# Minibinder variants against CutR

The target is the transcriptional regulatory protein CutR.

Target sequence: MEPHQKDRRPLGVPCERISDVRVLVVEDEQLLADAVATGLRREAMAVDVVYDGAAALERVGVNDYDVIVLDRDLPLVHGDDVCRRVVELQMPTRVLMLTASGDVSDRVEGLEIGADDYLPKPFAFTELIARVRALGRRTSVPLPPVLERAGIKLDPNRREVFRDGREIQLAPKEFAVLEVLLRSEGAVVSAEQLLEKAWDENTDPFTNVVRVTVMTLRRKLGEPAVIVTVPGSGYRI

Starting binder sequence: SEERRREYAARRKENLAKLDKHKARLRAIGDPDSPEFRDLLDEAQGAGYDMVILLTTSGMNPEERRRLLDFRDFLKRFQ

Structure prediction before any mutation:
């Protein structure tokens, strides 16, 4: 007697094919590992879980992962050793290290080991998923750097903006305009260039939307003013 | 730098406030009549993994850990 062999699992499992990120979770605390995996799976990611560094090394040897969520403090084979091995093998896999604290020494040690990002404990799932998504977008394309000029710091990956340490909440178009100005590194950016780069081709070229957006952005950034209007030419920071 | 220290402090304070809420709920697991236990069951059906993540990453004492393990085992049987 032979069971019905229709629909072999590899052909009939479309969620693995529509997932844009494959993740390995490496964490010896099973409650945490399973909770992280549950959350990531709800976000349509393909997730494998292992509970020690030896199992982690075995899995990376046979599967292609976009991101490894790696607890630093693992028994026997420490997270540092797993991370070093991935870096030594020049794998395209990105490593998110979970650390005991966010102190400067822990961040420096993480960077020296070669991790792509770190997340100090305790953390909320929203912090984890944001980092996993950022790392999973492209393993061969570096993440865009944090932009910083005139006391403004803009993180394109986390979509966060600060001025002199105070977080500023920007609408999507305000954020896009600020990013273009910062990437221009003090060069004057015309209203036409802002329209092309921050809006789409369907936007009415006769609209005042750029001027209004810059005005609102100035107000939110506060004093002293950092965006300079260059009459007849455009804007700069 | 000072800006980075302030960012970490603000994020840490927010996470610790959420943690206090979850620890109160965790203490209620042994009392099926408590409103906190009902709230915990409702959250577990929705997005209980966020609660578990904050609890496990914050450093639970042995009693808190035991209660969380009991709750996980309860949820498995409830399914």
């Amino acid at each position: 007697m032979e069971p019905h062999q229709k629909d072999r699992r590899p052909l009939g499992v479309p969620c693995e094919r529509i997932s844009d990120v494959r993740v390995l979770v490496v964490e010896d605390e099973q409650l945490l590992a399973d909770a992280v995996a549950t959350g990531l799976r709800r976000e349509a990611m393909a997730v494998d879980v292992v509970y020690d560094g030896a199992a982690a090394l075995e899995r990376v040897g046979v599967n292609d992962y976009d991101v490894i969520v790696l607890d630093r403090d693992l028994p026997l084979v420490h997270g540092d050793d797993v991370c070093r091995r991935v870096v030594e093998l020049q794998m395209p896999t990105r490593v998110l290290m979970l650390t005991a604290s966010g102190d400067v020494s822990d961040r420096v040690e993480g960077l020296e080991i070669g991790a792509d990002d770190y997340l100090p404990k305790p953390f909320a799932f929203t912090e984890l998923i944001a980092r996993v998504r950022a790392l999973g977008r492209r393993t061969s394309v570096p993440l865009p750097p944090v932009l910083e000029r005139a006391g403004i710091k803009l993180d394109p990956n986390r979509r966060e903006v600060f001025r002199d340490g105070r977080e500023i909440q920007l609408a999507p178009k305000e954020f896009a305009v600020l990013e273009v100005l910062l990437r221009s590194e003090g060069a004057v950016v015309s209203a036409e260039q802002l329209l092309e780069k921050a809006w789409d081709e369907n936007t009415d070229p006769f609209t005042n939307v750029v001027r209004v957006t810059v005005m609102t952005l100035r107000r939110k950034l506060g004093e002293p003013a950092v965006i300079v209007t260059v009459p007849g030419s455009g804007y700069r920071i | 730098s000072e800006e980075r220290r302030r960012e970490y402090a603000a994020r840490r304070k927010e996470n610790l406030a959420k943690l206090d809420k979850h620890k109160a709920r965790l203490r209620a697991i042994g009392d099926p009549d408590s409103p906190e236990f009902r709230d915990l069951l409702d959250e577990a059906q929705g997005a209980g993994y966020d609660m578990v993540i904050l609890l496990t990453t914050s450093g639970m004492n042995p009693e808190e850990r035991r209660r969380l393990l009991d709750f996980r085992d309860f949820l498995k049987r409830f399914q």

All structures and outcomes here are a model's predictions, and none has been tested experimentally.

## Variant 1: Asn15→Phe

Asn15→Phe, in the binder's first helix, ranks higher than the starting design. Asn15 hydrogen-bonds to target Glu127 and to the backbone of target Pro122, whereas the phenylalanine finds no lasting partner. The binder shifts: its Tyr8 and Ile53 reach target Pro122, and its Val52 meets target Leu32. Meanwhile, binder Arg11 no longer rests against target Glu127, and binder Tyr49 leaves target Ala35 and Arg42.

The gain may come from this repositioning, since no direct contact of Phe15 explains it. This variant becomes the running best.

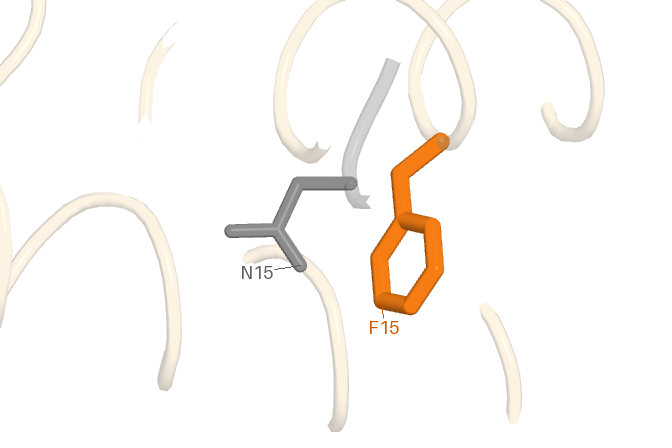
Asn15→Phe with the old binder laid onto the new pose, the old side chain gray and the new one orange; target residues, blue in close-ups, are too distant to be drawn here. Dashes in these pictures mark polar contacts in a single prediction; the description keeps to bonds found in a majority of the models.

## Variant 2: Arg38→Glu

With Arg38→Glu in the binder's second helix, predicted binding is reduced. The arginine lies against target Val212, and the glutamate holds no consistent contact. The mutation both shortens the side chain and reverses its charge, and this comparison alone cannot separate the two effects. Arg38 stays.

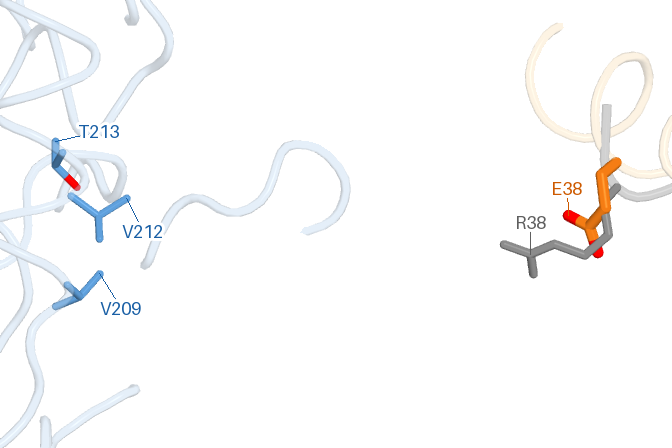
Arg38→Glu, with target Val209, Val212 and Thr213.

## Variant 3: Ile53→Met

Ile53→Met, also in helix 2, ranks far lower than the running best. The isoleucine sits among target Leu32, Pro122, Phe123 and Phe125, and methionine keeps only Leu32 and Phe123. The pose moves, taking binder Leu54 off target Pro122. New contacts elsewhere, including a salt bridge from binder Arg65 to target Glu29, do not make up the loss.

Both side chains are hydrophobic, so shape is the likely issue: compact, branched isoleucine seems to fill this patch better than a longer, flexible chain. Ile53 is retained.

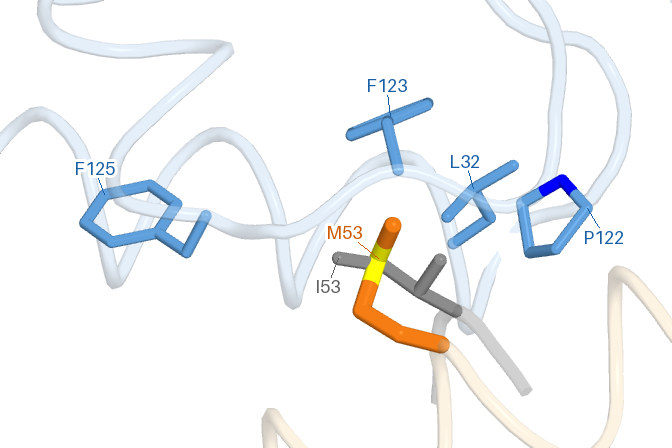
Ile53→Met, with target Leu32, Pro122, Phe123 and Phe125.

## Variant 4: Tyr49→Ser/Val52→Ile

The helix 2 pair Tyr49→Ser/Val52→Ile makes the design less likely to bind, by the model. Binder Tyr49 covers target Gly39 and Phe125, while the small serine instead touches target Ala35 and hydrogen-bonds to its backbone. At binder position 52, isoleucine keeps valine's contacts with target Leu31 and Ala35 but loses Leu32. As the pose shifts, binder Ile53 and Leu54 both leave target Pro122, although binder Thr57 gains target Leu32 and Phe123.

A glycine in a target helix leaves room that an aromatic ring can fill, so losing the tyrosine is a plausible cost. Neither mutation is tested alone, however, and both are dropped.

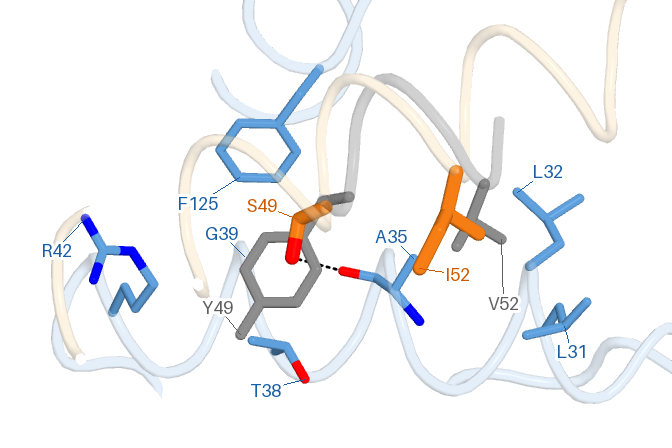
Tyr49→Ser/Val52→Ile, with target residues including Leu31, Leu32, Ala35, Gly39 and Phe125.

## Variant 5: Thr56→Ile

Thr56→Ile in helix 2 ranks lower. Threonine contacts target Glu29, Leu31 and Leu32, and isoleucine retains only the leucines. The binder settles differently, gaining a salt bridge from its Arg4 to target Glu127, but its Val52 loses both target leucines and its Ile53 loses target Pro122.

Position 56 lies where a hydrophobic surface meets a charged residue, which may favor a small, partly polar side chain. The running best keeps Thr56.

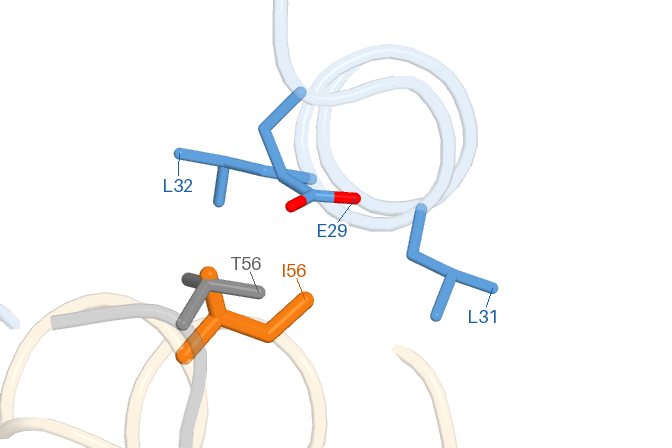
Thr56→Ile, with target Glu29, Leu31 and Leu32.

## Variant 6: Arg38→His/Leu69→Arg

Predicted binding is greatly reduced by Arg38→His/Leu69→Arg. In the running best, binder Arg38 meets target Val212, and binder Leu69, in helix 3, grazes target Leu31. With both mutations, the model cannot place the binder reliably, so there are no new contacts to interpret.

A charge beside the hydrophobic target Leu31 could be unfavorable, but either mutation, or their combination, may be responsible. Neither is carried forward.

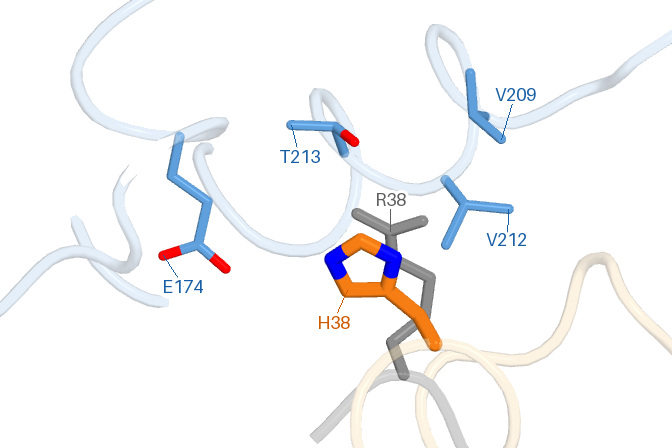
Arg38→His, with target Glu174, Val209, Val212 and Thr213.

## Variant 7: Lys18→Leu

Lys18→Leu in helix 1 leaves predicted binding essentially unchanged. Neither side chain stays in contact with the target, which probably explains why exchanging a charge for a hydrophobic group matters so little. Lys18 remains.

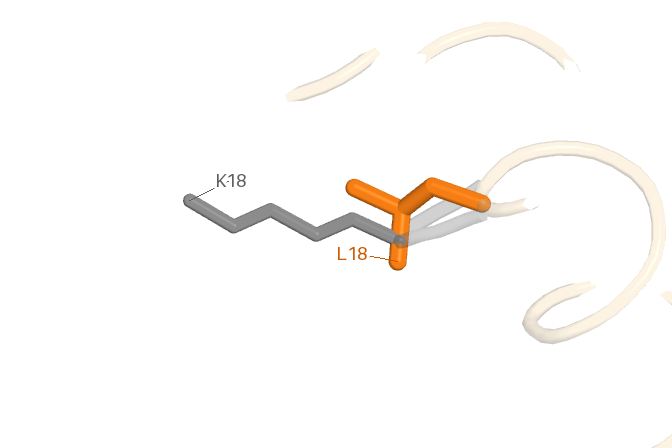
Lys18→Leu, with no target residue near enough to be drawn.

## Variant 8: Gln45→His

With Gln45→His in helix 2, predicted binding is improved. Glutamine already rests against target Arg42, and histidine keeps that contact while adding a hydrogen bond to it. One helical turn along, binder Tyr49 regains target Ala35.

An uncharged histidine ring can accept a hydrogen bond from arginine and is less flexible than glutamine, which may make it the better partner here. His45 joins Phe15 in the new running best.

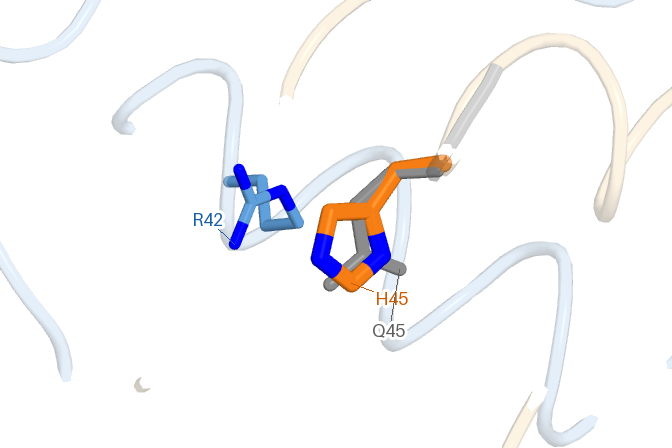
Gln45→His, with target Arg42.

## Variant 9: Ile53→Trp

By the model, Ile53→Trp is much less likely to bind. Tryptophan keeps target Pro122 and Phe123 and adds Ala124, but gives up Leu32 and Phe125. In the altered pose, binder Asp50 loses its hydrogen bond to the backbone of target Phe125. Binder Tyr49 leaves target Ala35 and Gly39 and hydrogen-bonds to target Glu43.

The bulky ring appears to push the helix out of its seat. Together with the methionine result, this suggests a site closely matched to isoleucine, which is kept.

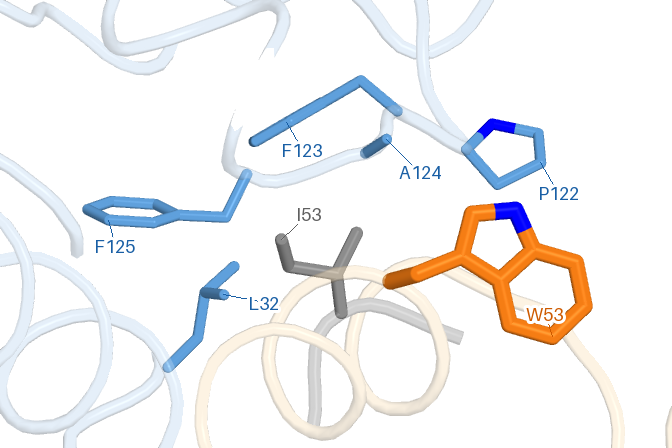
Ile53→Trp, with target Leu32, Pro122, Phe123, Ala124 and Phe125.

## Variant 10: Asp33→Phe

Asp33→Phe, in a binder loop, ranks about level with the running best. Aspartate only brushes target Val212 and Met215, while phenylalanine makes fuller contact with Val212. That hydrophobic contact lies outside the main binding site and seems to add little. The mutation is not adopted.

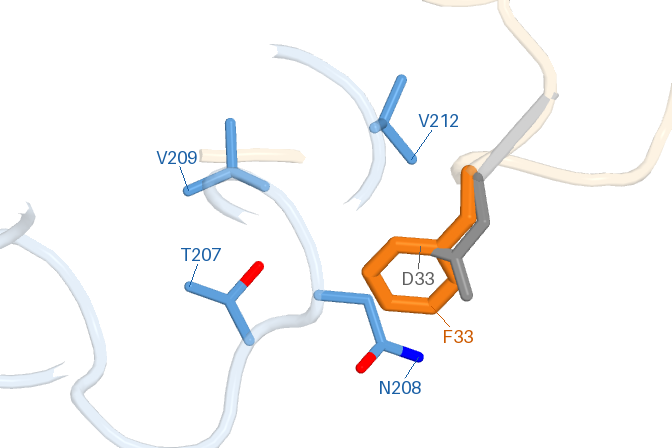
Asp33→Phe with the old binder laid onto the new pose, alongside target Thr207, Asn208, Val209 and Val212.

## Variant 11: Arg38→Gln

Arg38→Gln makes no appreciable difference to predicted binding. Contact with target Val212 becomes marginal, so neither arginine's positive charge nor its full reach seems necessary. Glutamate is similar in size to glutamine yet ranks lower, which suggests that negative charge is the liability in variant 2. The running best still carries Arg38.

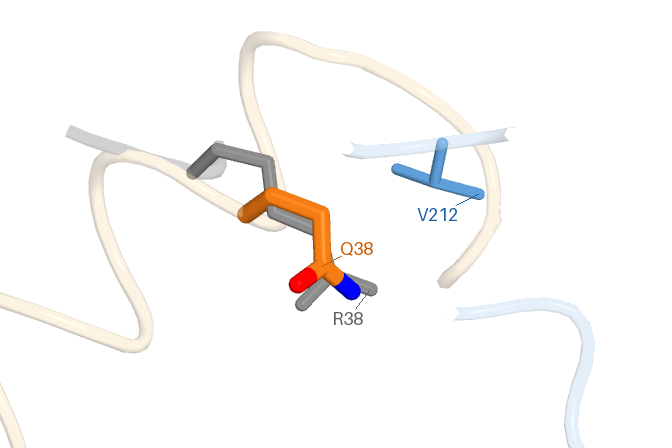
Arg38→Gln, with target Val212.

## Variant 12: Asp33→Asn

The ranking holds roughly steady with Asp33→Asn. Both side chains skim target Val212 and Met215, so removing the charge leaves the contacts as they were. With acidic, neutral polar and aromatic residues faring alike, this loop position appears tolerant. Asp33 stays.

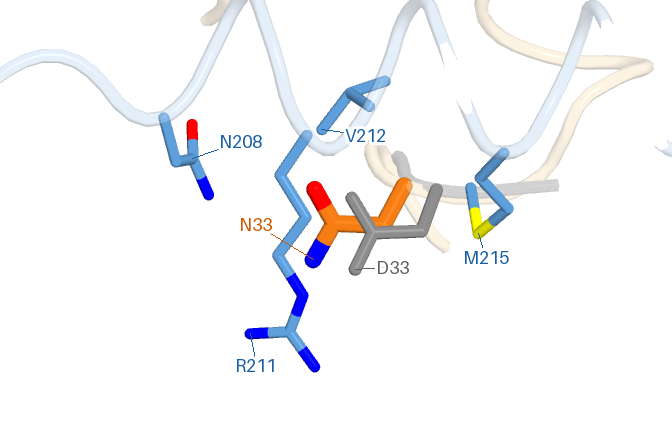
Asp33→Asn, with target Asn208, Arg211, Val212 and Met215.

## Variant 13: His45→Gln/Leu69→Tyr

His45→Gln/Leu69→Tyr ranks lower than the running best. Glutamine at binder position 45 still touches target Arg42 but lacks the hydrogen bond. Tyrosine at binder position 69 lies more fully against target Leu31 than leucine does.

The lost hydrogen bond is the likelier cause, since variant 8 isolates the opposite exchange and favors histidine. This pair alone does not reveal the tyrosine's effect. Both mutations are discarded.

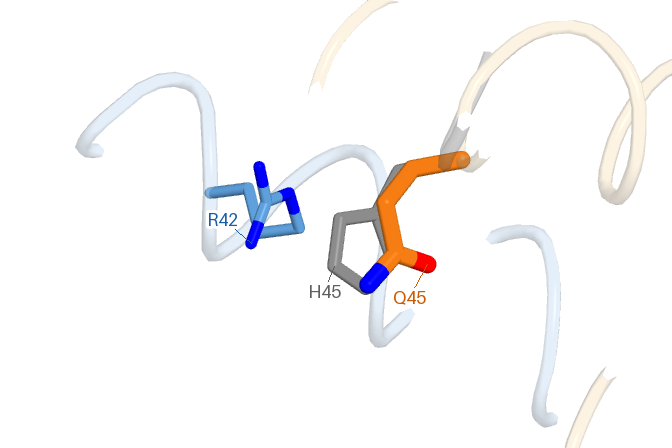
His45→Gln, with target Arg42.

## Variant 14: Phe15→Asn/Gly46→Leu

Phe15→Asn/Gly46→Leu makes the design more likely to bind, by the model. Binder position 15 has no persistent target contact with either residue, so the restored asparagine does not recover its starting hydrogen bonds. In helix 2, Gly46 offers the target no side chain, whereas leucine reaches target Thr126.

Leucine plausibly fills an empty space at the interface, and it also favors a helix more than glycine does. The contacts point toward position 46, but no variant isolates that mutation, so the gain belongs to the pair. Both enter the running best, alongside His45.

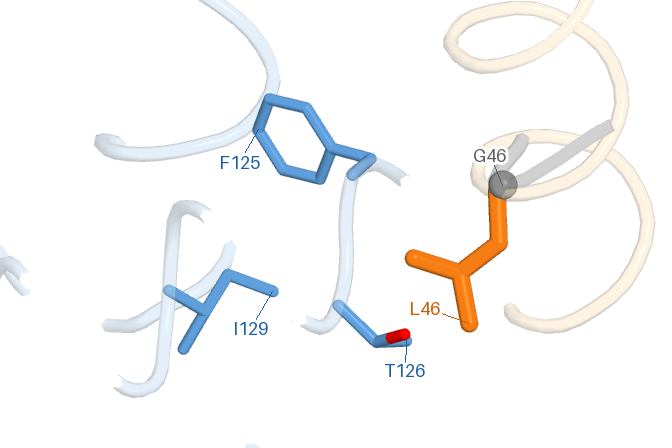
Gly46→Leu, with target Phe125, Thr126 and Ile129.

## Variant 15: Leu69→Tyr

On its own, Leu69→Tyr leaves predicted binding about the same. The larger ring turns a glancing contact with target Leu31 into a firmer one, without evident benefit. Although the background now differs, this supports attributing the decline in variant 13 to the loss of His45. Leu69 is kept.

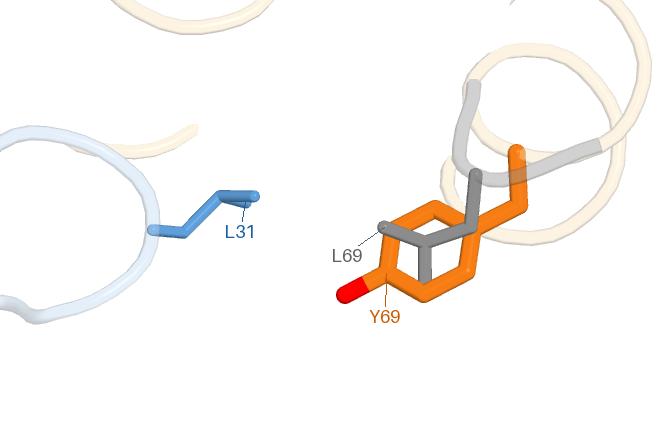
Leu69→Tyr, with target Leu31.

## The resulting design

Variant 14 is the overall best. It ranks far higher than the start, and the model is confident in its interface. Because position 15 has returned to asparagine, it differs from the starting binder only by Gln45→His/Gly46→Leu.

Final binder sequence: SEERRREYAARRKENLAKLDKHKARLRAIGDPDSPEFRDLLDEAHLAGYDMVILLTTSGMNPEERRRLLDFRDFLKRFQ

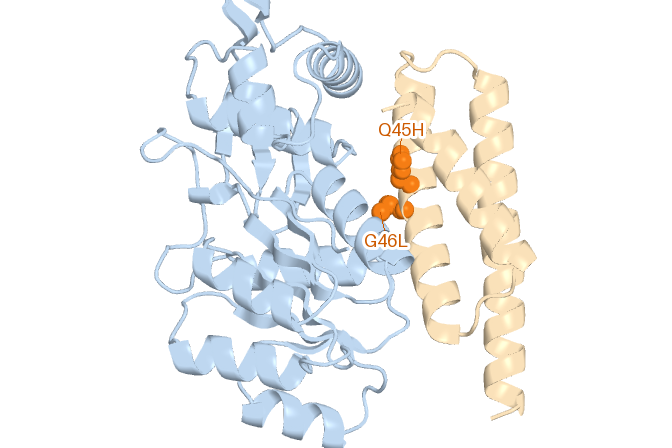
The whole final complex, with the target pale blue, the binder pale orange and the side chains that differ from the start as orange spheres.

## What CutR wants from a binder

The predictions favor a helix laid across the largely hydrophobic surface formed by target Leu31, Leu32, Ala35 and Gly39 and the target loop from Lys121 to Phe125. At its center, binder position 53 does best with compact, branched isoleucine. Around it, binder Val52 covers target Leu31, Leu32 and Ala35, and the ring of binder Tyr49 spans target Ala35, Thr38, Gly39 and Phe125. Binder Tyr8, Leu54 and Thr57 gather around target Pro122, and binder Met60 meets target Leu31. The best design also places a hydrophobic leucine at position 46 against target Thr126, although its support comes from a paired mutation.

Polar partners complete the modelled interface. Histidine is preferred to glutamine at binder position 45, where it hydrogen-bonds to target Arg42, which also forms a salt bridge with binder Asp42. Binder Asp50 hydrogen-bonds to the backbone of target Phe125, and a small, partly polar threonine at binder position 56 suits the border with target Glu29.

The predictions most strongly disfavor methionine or tryptophan at binder position 53 and the pair Arg38→His/Leu69→Arg. They also count against Thr56→Ile, Arg38→Glu and the pair Tyr49→Ser/Val52→Ile. Leucine at binder position 18 and aromatic rings at positions 33 and 69 bring no clear predicted gain, so adding hydrophobic surface at the periphery appears less useful than preserving the fit of the central helix.